The target was the sulfur reduction protein DsrE from a Candidatus Bathyarchaeota archaeon.

Target sequence: MIVLSSSKHLTIILLSSPESQNASISLKIAGKAVDKGYMVKLFLHGEAVGIARVNDPRFNSTLKTLIDKGVEVRVCAQCAAARGYVDNDLKSRELNEKIIIGGFSDLATYLKVSDKVLSIS

Starting minibinder sequence: DEEEEERKERILDLITDFVIYVLDNGDDMTLDEAIEKLKELAKEYGVDEEYEEIFVNALRKLNPDDEIVTEEVLLSFMKKVLNIIFFN

Co-folded model of the target and the binder:
Amino acid sequence: MIVLSSSKHLTIILLSSPESQNASISLKIAGKAVDKGYMVKLFLHGEAVGIARVNDPRFNSTLKTLIDKGVEVRVCAQCAAARGYVDNDLKSRELNEKIIIGGFSDLATYLKVSDKVLSIS
Amino acid sequence: DEEEEERKERILDLITDFVIYVLDNGDDMTLDEAIEKLKELAKEYGVDEEYEEIFVNALRKLNPDDEIVTEEVLLSFMKKVLNIIFFN
Repeated sequence: MIVLSSSKHLTIILLSSPESQNASISLKIAGKAVDKGYMVKLFLHGEAVGIARVNDPRFNSTLKTLIDKGVEVRVCAQCAAARGYVDNDLKSRELNEKIIIGGFSDLATYLKVSDKVLSIS
Repeated sequence: DEEEEERKERILDLITDFVIYVLDNGDDMTLDEAIEKLKELAKEYGVDEEYEEIFVNALRKLNPDDEIVTEEVLLSFMKKVLNIIFFN
């Protein structure tokens, strides 16, 4: 008898602005989930893209800790471009260098592989 | 002040652990089971009995037929708790 084990996948889609308590609680949920053994993917959409700014002292340390624990953090490329955080070639000027700039195909892939999805707005 | 911030942090720890627990068990979790877990977490984090009662009652109102706690109920509950502790 072969026993197979699998990791649980959690995708968090955050749309709330950085000033919202939803932003801070979403990061806390991501941290607790990865500590419990989830494979955690955090997708920052809309106003939430601002969370990834390299010069925002509210979130830099927390994001670094999450990424070091294995949380995949991605930002919506279109949302980042609209806010001037990346140029037309999707090169980051103001975003944390460890954050992946992704499109809708990345989100679709996350949703296909996830066991649980939290959409927080 | 600092006591207020510590209380808010304890409640944030409670709600985030609760969210993860329900996600792990949500397919079969009844309201009664969710309430028992919420009370356990309140004791674990030292959340005042007044807040515990408020949160239990809020969860009951969101799930009045004692049905399985859905993700929609869970997210609504989380938002209600945040409103309570940040809009005093």

Nothing here was measured at the bench: every structure and every change in binding was a model's prediction.

## Candidate 1: D17S

We began in the binder's first helix with D17S, at an aspartate that lay against the target's Lys32 and formed a salt bridge with it. Predicted affinity was about the same, so the starting design remained the incumbent, our best so far. The serine hydrogen-bonded to that lysine, and binder Glu71 gained a salt bridge to target Lys116, which together may have offset the lost charge pair.

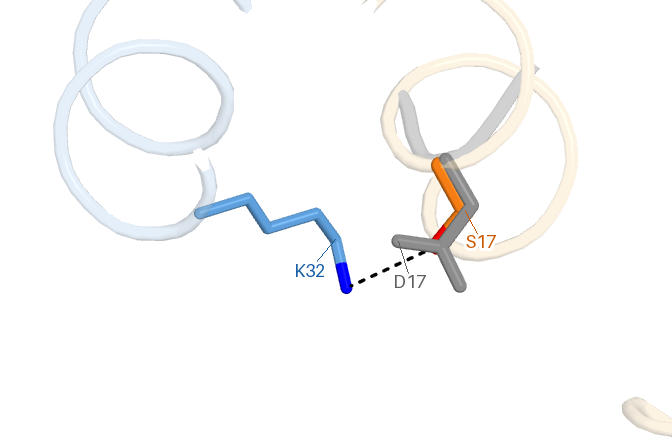
D17S beside target Lys32, with the old side chain in gray, the new one in orange and the target in blue. Dashes in these pictures mark polar contacts in a single prediction; the text goes by what most predictions agree on, which may be fewer bonds.

## Candidate 2: E71D

In helix 4, E71D shortened a glutamate that only grazed the target's Lys116 and Val117. This candidate was predicted to bind about as tightly as the incumbent and was not kept. The aspartate formed a salt bridge with Lys116, but such pairs can cost nearly as much in shed water as they return.

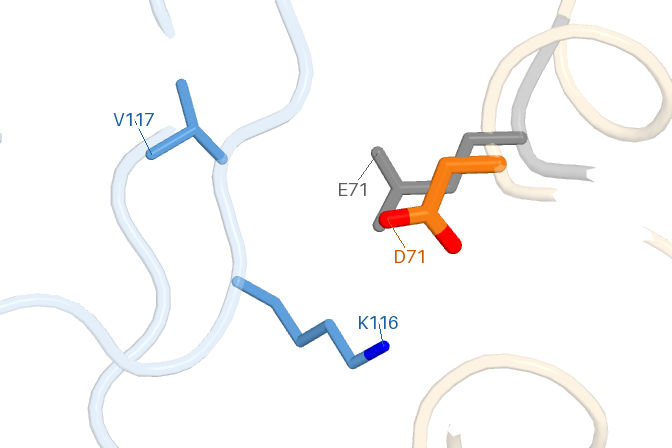
E71D with target Lys116 and Val117.

## Candidate 3: L23F

L23F enlarged a helix 1 leucine that rested on target Lys116 and Leu118 and made a backbone hydrogen bond to that lysine. The result was a predicted loss, and the leucine stayed. The variant could not be placed reliably on the target, so we could only infer that a rigid ring fitted this spot less well.

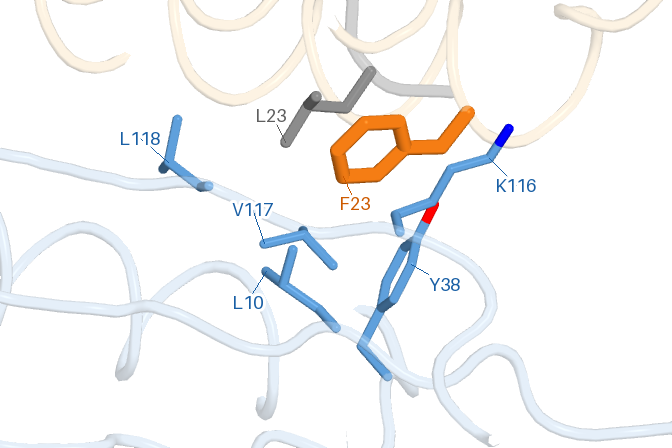
L23F among target Leu10, Tyr38, Lys116, Val117 and Leu118.

## Candidate 4: E71K and M78Y

Next came a pair in helix 4. E71K reversed the charge near target Lys116 and Val117, while M78Y replaced a methionine lying against target Ile25. Predicted affinity hardly moved, and neither was kept.

The new lysine hydrogen-bonded to the backbone of Val117, and the tyrosine still covered Ile25. Elsewhere, binder Lys79 found target Asn22, while binder Asp17 lost its salt bridge. Gains and losses may have cancelled.

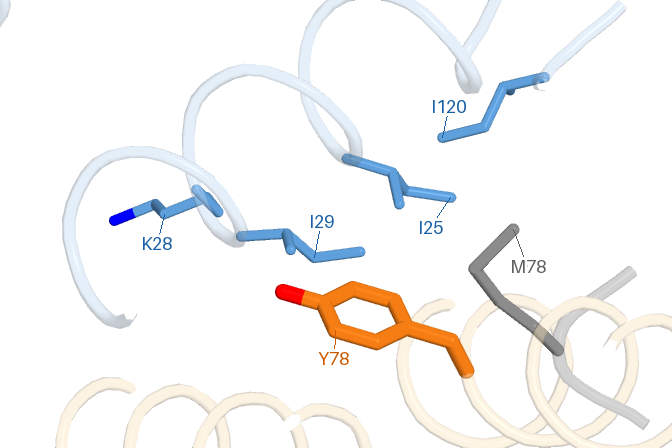
M78Y with target Ile25, Lys28, Ile29 and Ile120.

## Candidate 5: D13F and D24S

D13F and D24S removed negative charge from helix 1. The binder's Asp13 had formed salt bridges with target Lys28 and Lys32, and its Asp24 had paired with target Lys8 and Lys36 while hydrogen-bonding to Tyr38. The candidate was predicted to bind far more weakly and was dropped. No trustworthy bound arrangement emerged. Depriving those lysines of their partners was a likely cause, though we could not divide the blame between the mutations.

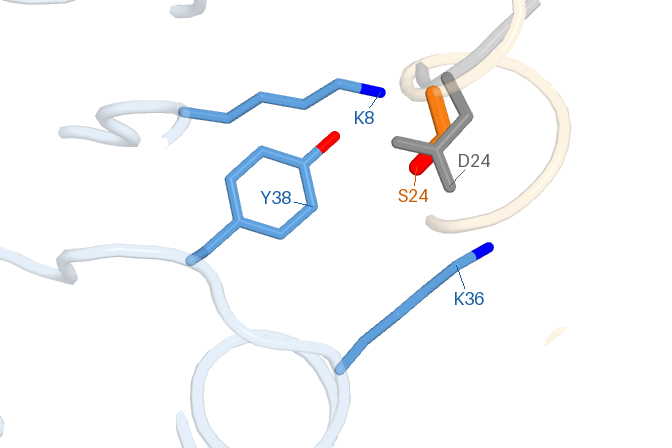
D24S, laid onto the earlier design's pose, with target Lys8, Lys36 and Tyr38.

## Candidate 6: D13E and D24E

What about keeping the charges and changing their reach? D13E and D24E lengthened each of the same lysine-facing aspartates by one carbon. Predicted affinity was lower, and the incumbent stood. Again the binder's placement was too uncertain to read contacts from. Since charge was preserved, geometry probably mattered at one or both positions.

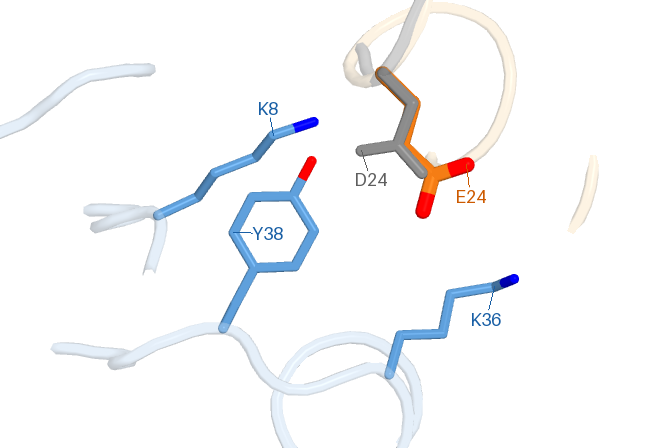
D24E with target Lys8, Lys36 and Tyr38.

## Candidate 7: N63A

N63A took us to a binder loop, where the asparagine had no lasting contact with the target. This candidate was predicted to bind more tightly and became the incumbent. The alanine made no steady contact either, although binder Thr16 gained a hydrogen bond to target Lys32. The effect may have been indirect, as no contact at the mutated site explained it.

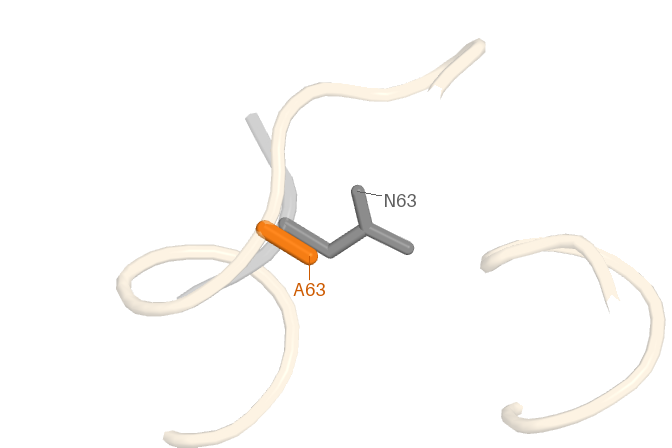
N63A, with no target residue close enough to draw.

## Candidate 8: K43R

K43R exchanged one positive side chain for another in helix 2, at a lysine that did not engage the target. Predicted binding was essentially unchanged, and the mutation was left behind. The arginine also stayed out of the interface, as seemed reasonable for so conservative a swap.

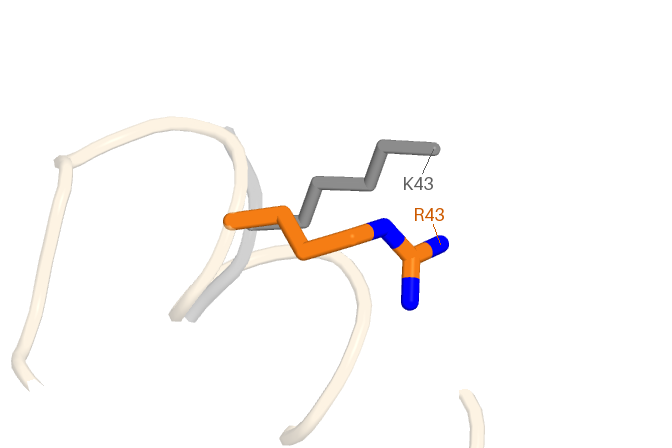
K43R, with no target residue nearby.

## Candidate 9: N83E

N83E added an acid to helix 4, replacing an asparagine with no regular partner on the target. There was neither a predicted gain nor a loss, so the incumbent held. The glutamate found no partner either. A salt bridge appeared between binder Asp27 and target Lys116, apparently without much benefit.

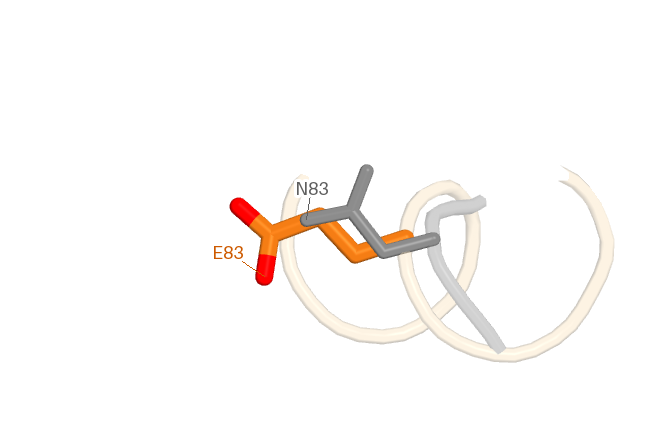
N83E, with no target residue within drawing range.

## Candidate 10: A34G

In helix 2, A34G removed the methyl group of an alanine outside the interface. Predicted affinity was higher, and the mutation joined N63A in a new incumbent.

The glycine itself stayed clear of the target. Binder Ile20 now leaned on target Lys32, and binder Asp27 and Glu71 paired with target Lys116, while binder Asp24 lost a backbone hydrogen bond to target Lys8. Glycine usually destabilizes helices, so a subtle resettling of the binder was only a tentative explanation.

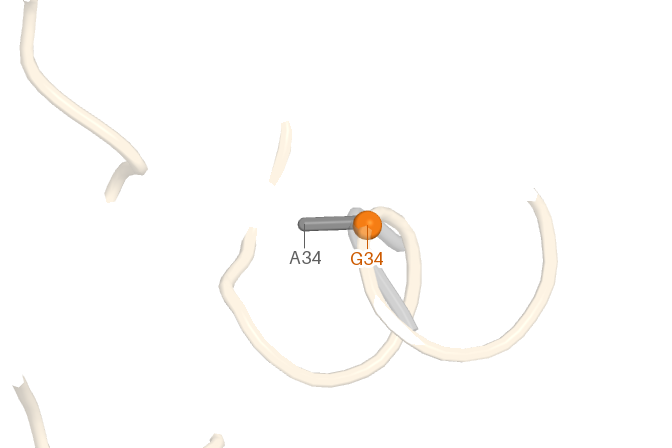
A34G, with no target residue near enough to show.

## Candidate 11: L12W

Back in helix 1, L12W put tryptophan where leucine had nestled against target Ile25 and Lys28. The predicted loss was large, and the leucine was retained. The tryptophan touched the same residues, but binder Asp13 lost its salt bridge to target Lys28 and its backbone hydrogen bond to target Lys32, and binder Thr16 came away from Ile25. The bulky ring probably kept its neighbors from seating properly.

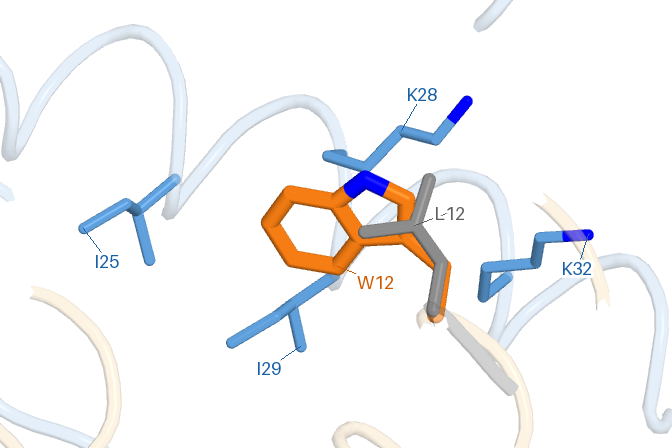
L12W, with the old binder laid onto the new pose, beside target Ile25, Lys28, Ile29 and Lys32.

## Candidate 12: V19I and K79Q

V19I enlarged a helix 1 valine in contact with target Ile29, and K79Q neutralized a helix 4 lysine that just brushed target Ser121. Together they brought a predicted gain, and both were carried forward. The isoleucine stayed on Ile29, and the glutamine hydrogen-bonded to target Asn22. Fuller packing, the new bond or less positive charge near a lysine-rich surface could each have helped, so neither mutation could claim the credit alone.

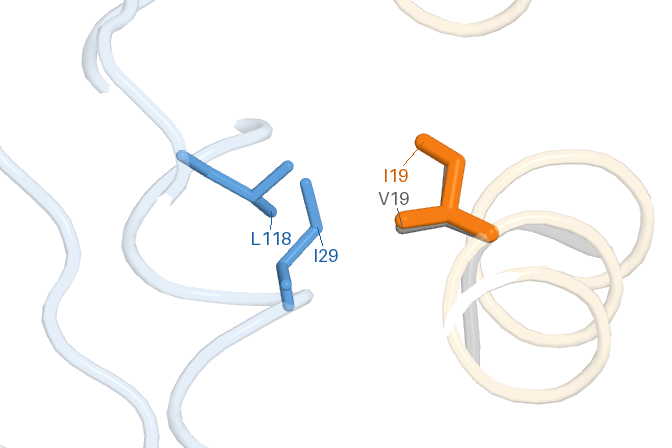
V19I with target Ile29 and Leu118.

## Candidate 13: I68P

I68P placed proline in a binder loop, at an isoleucine with no persistent target contact. Predicted affinity stayed level, and the incumbent was unchanged. The proline likewise sat apart from the target, and the loop seemed to tolerate its more restricted backbone.

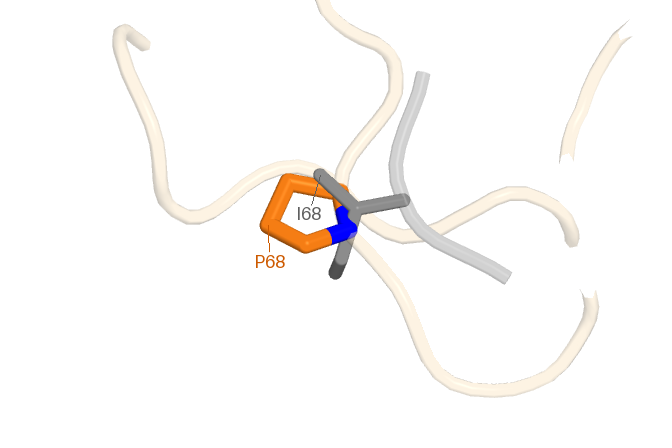
I68P, with no target residue in the vicinity.

## Candidate 14: E9Q

E9Q took the charge off a helix 1 glutamate that formed a salt bridge with target Lys28. The candidate was predicted to bind about as well as the incumbent and was not adopted. The glutamine only skimmed that lysine. The bridge thus looked dispensable, perhaps because binder Asp13 also paired with it.

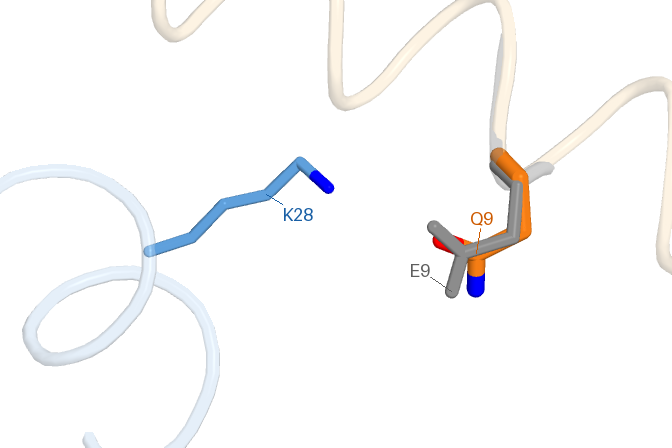
E9Q beside target Lys28.

## Candidate 15: D17S

D17S then returned on the updated incumbent, where the aspartate still lay along target Lys32 in a salt bridge. This time the candidate was predicted to bind more weakly, and the aspartate stayed.

The serine scarcely reached Lys32, and binder Asp13 and Thr16 lost their hydrogen bonds to it, although binder Asp24 regained its backbone bond to target Lys8. The lost bonds had been absent from the starting design, where D17S was neutral. The aspartate may therefore have come to support a wider network, making its removal more costly.

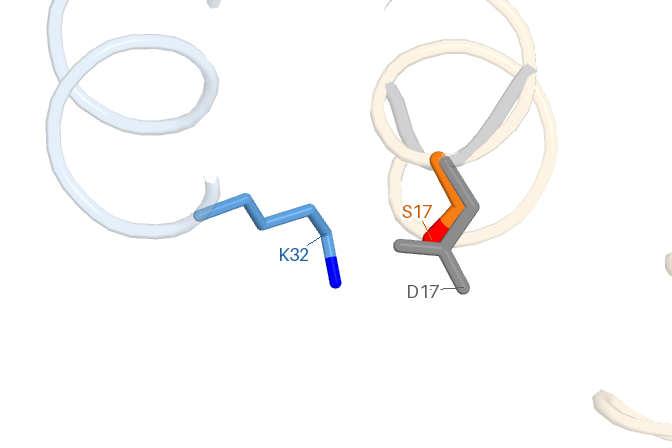
D17S beside target Lys32.

## Candidate 16: F86K

Near the end of helix 4, F86K substituted lysine for a phenylalanine resting on target Gln21. Little changed in predicted affinity, and the incumbent remained. The lysine made no stable contact with the target, suggesting that the ring had contributed little there.

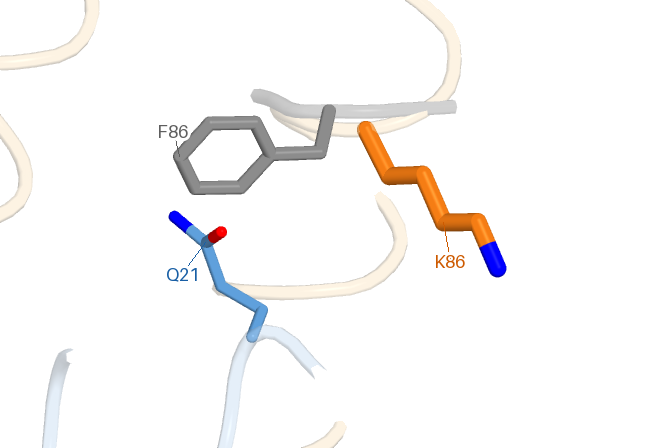
F86K with target Gln21.

## Candidate 17: D24E

D24E now came alone, lengthening the aspartate that bridged target Lys8 and Lys36 and both touched and hydrogen-bonded to target Tyr38. Predicted affinity was far lower, and the mutation was discarded.

The glutamate still lay against Tyr38 but made none of those polar contacts. Binder Asp13 and Thr16 lost their hydrogen bonds to target Lys32, and binder Leu23 left target Leu10. New hydrogen bonds from binder Leu23 and Tyr45 evidently did not compensate. This site seemed to need a short acid, consistent with both earlier double mutants that altered it.

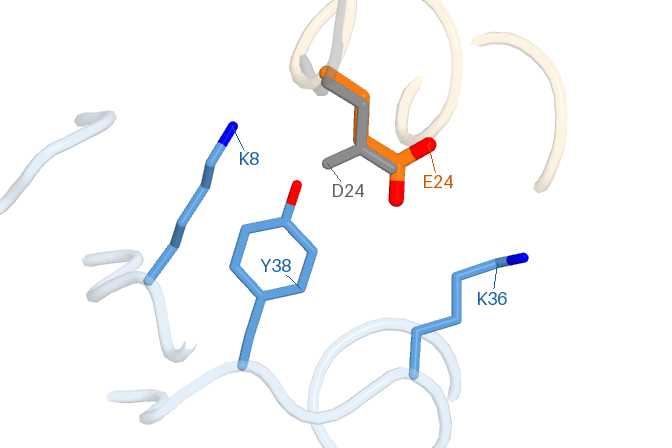
D24E among target Lys8, Lys36 and Tyr38.

## Candidate 18: I19L

I19L moved the branch point of the helix 1 side chain that sat on target Ile29, leaving its size alone. A large predicted loss followed, so the isoleucine stayed. The leucine touched target Leu118 as well as Ile29, and binder Leu12 reached target Ile25, yet binder Asp13 and Thr16 lost their hydrogen bonds to target Lys32. Valine and isoleucine both branch next to the backbone, and that shape may have seated the helix better, despite leucine's added contacts.

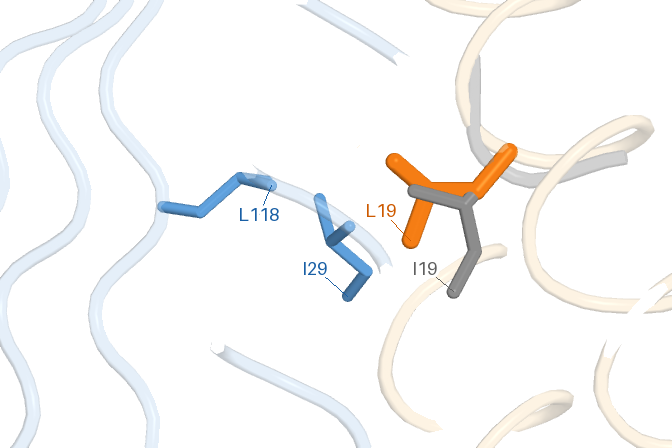
I19L with target Ile29 and Leu118.

## What this target wanted

The best design overall was candidate 12, carrying V19I, A34G, N63A and K79Q. It was predicted to bind far more tightly than the starting design, with a confidently modelled interface.

Final sequence: DEEEEERKERILDLITDFIIYVLDNGDDMTLDEGIEKLKELAKEYGVDEEYEEIFVNALRKLAPDDEIVTEEVLLSFMQKVLNIIFFN

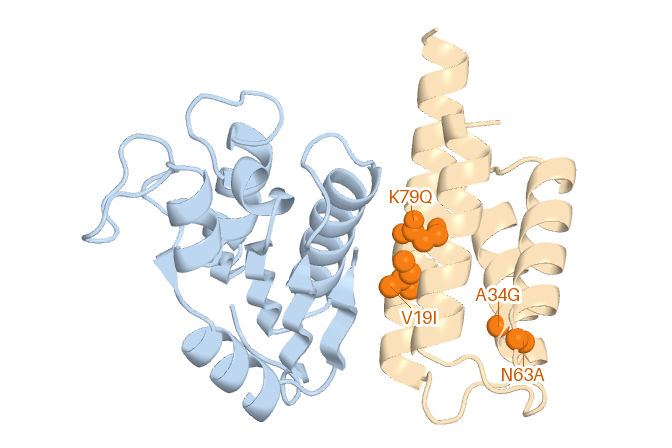
The whole final complex, with the target in pale blue, the binder in pale orange and the side chains that differ from the start as orange spheres.

The predictions favored a first helix that combined acids for the target's lysines with closely fitted nonpolar side chains. The binder's position 24 called for aspartate, facing target Lys8, Lys36 and Tyr38. Binder Asp13, Thr16 and Asp17 gathered around target Lys32, and several predicted losses coincided with broken hydrogen bonds there. Just beyond the helix, binder Asp27 paired with target Lys116.

For packing, the predictions favored leucine at binder position 12 against target Lys28, a beta-branched residue such as isoleucine at 19 against target Ile29, and leucine at 23 against target Leu10, Lys116 and Leu118. Binder Ile20, never varied, covered target Ala33 and Lys36. From helix 4, Met78 and Leu82 met target Ile25, and Gln79 hydrogen-bonded to target Asn22.

Binder positions 9, 71 and 86 tolerated the substitutions tried, while Gly34 and Ala63 brought predicted gains from outside the interface. The changes to avoid, by these predictions, were large aromatic rings at 12 or 23, leucine at 19, a longer acid at 24, and stripping acids from the middle and end of helix 1.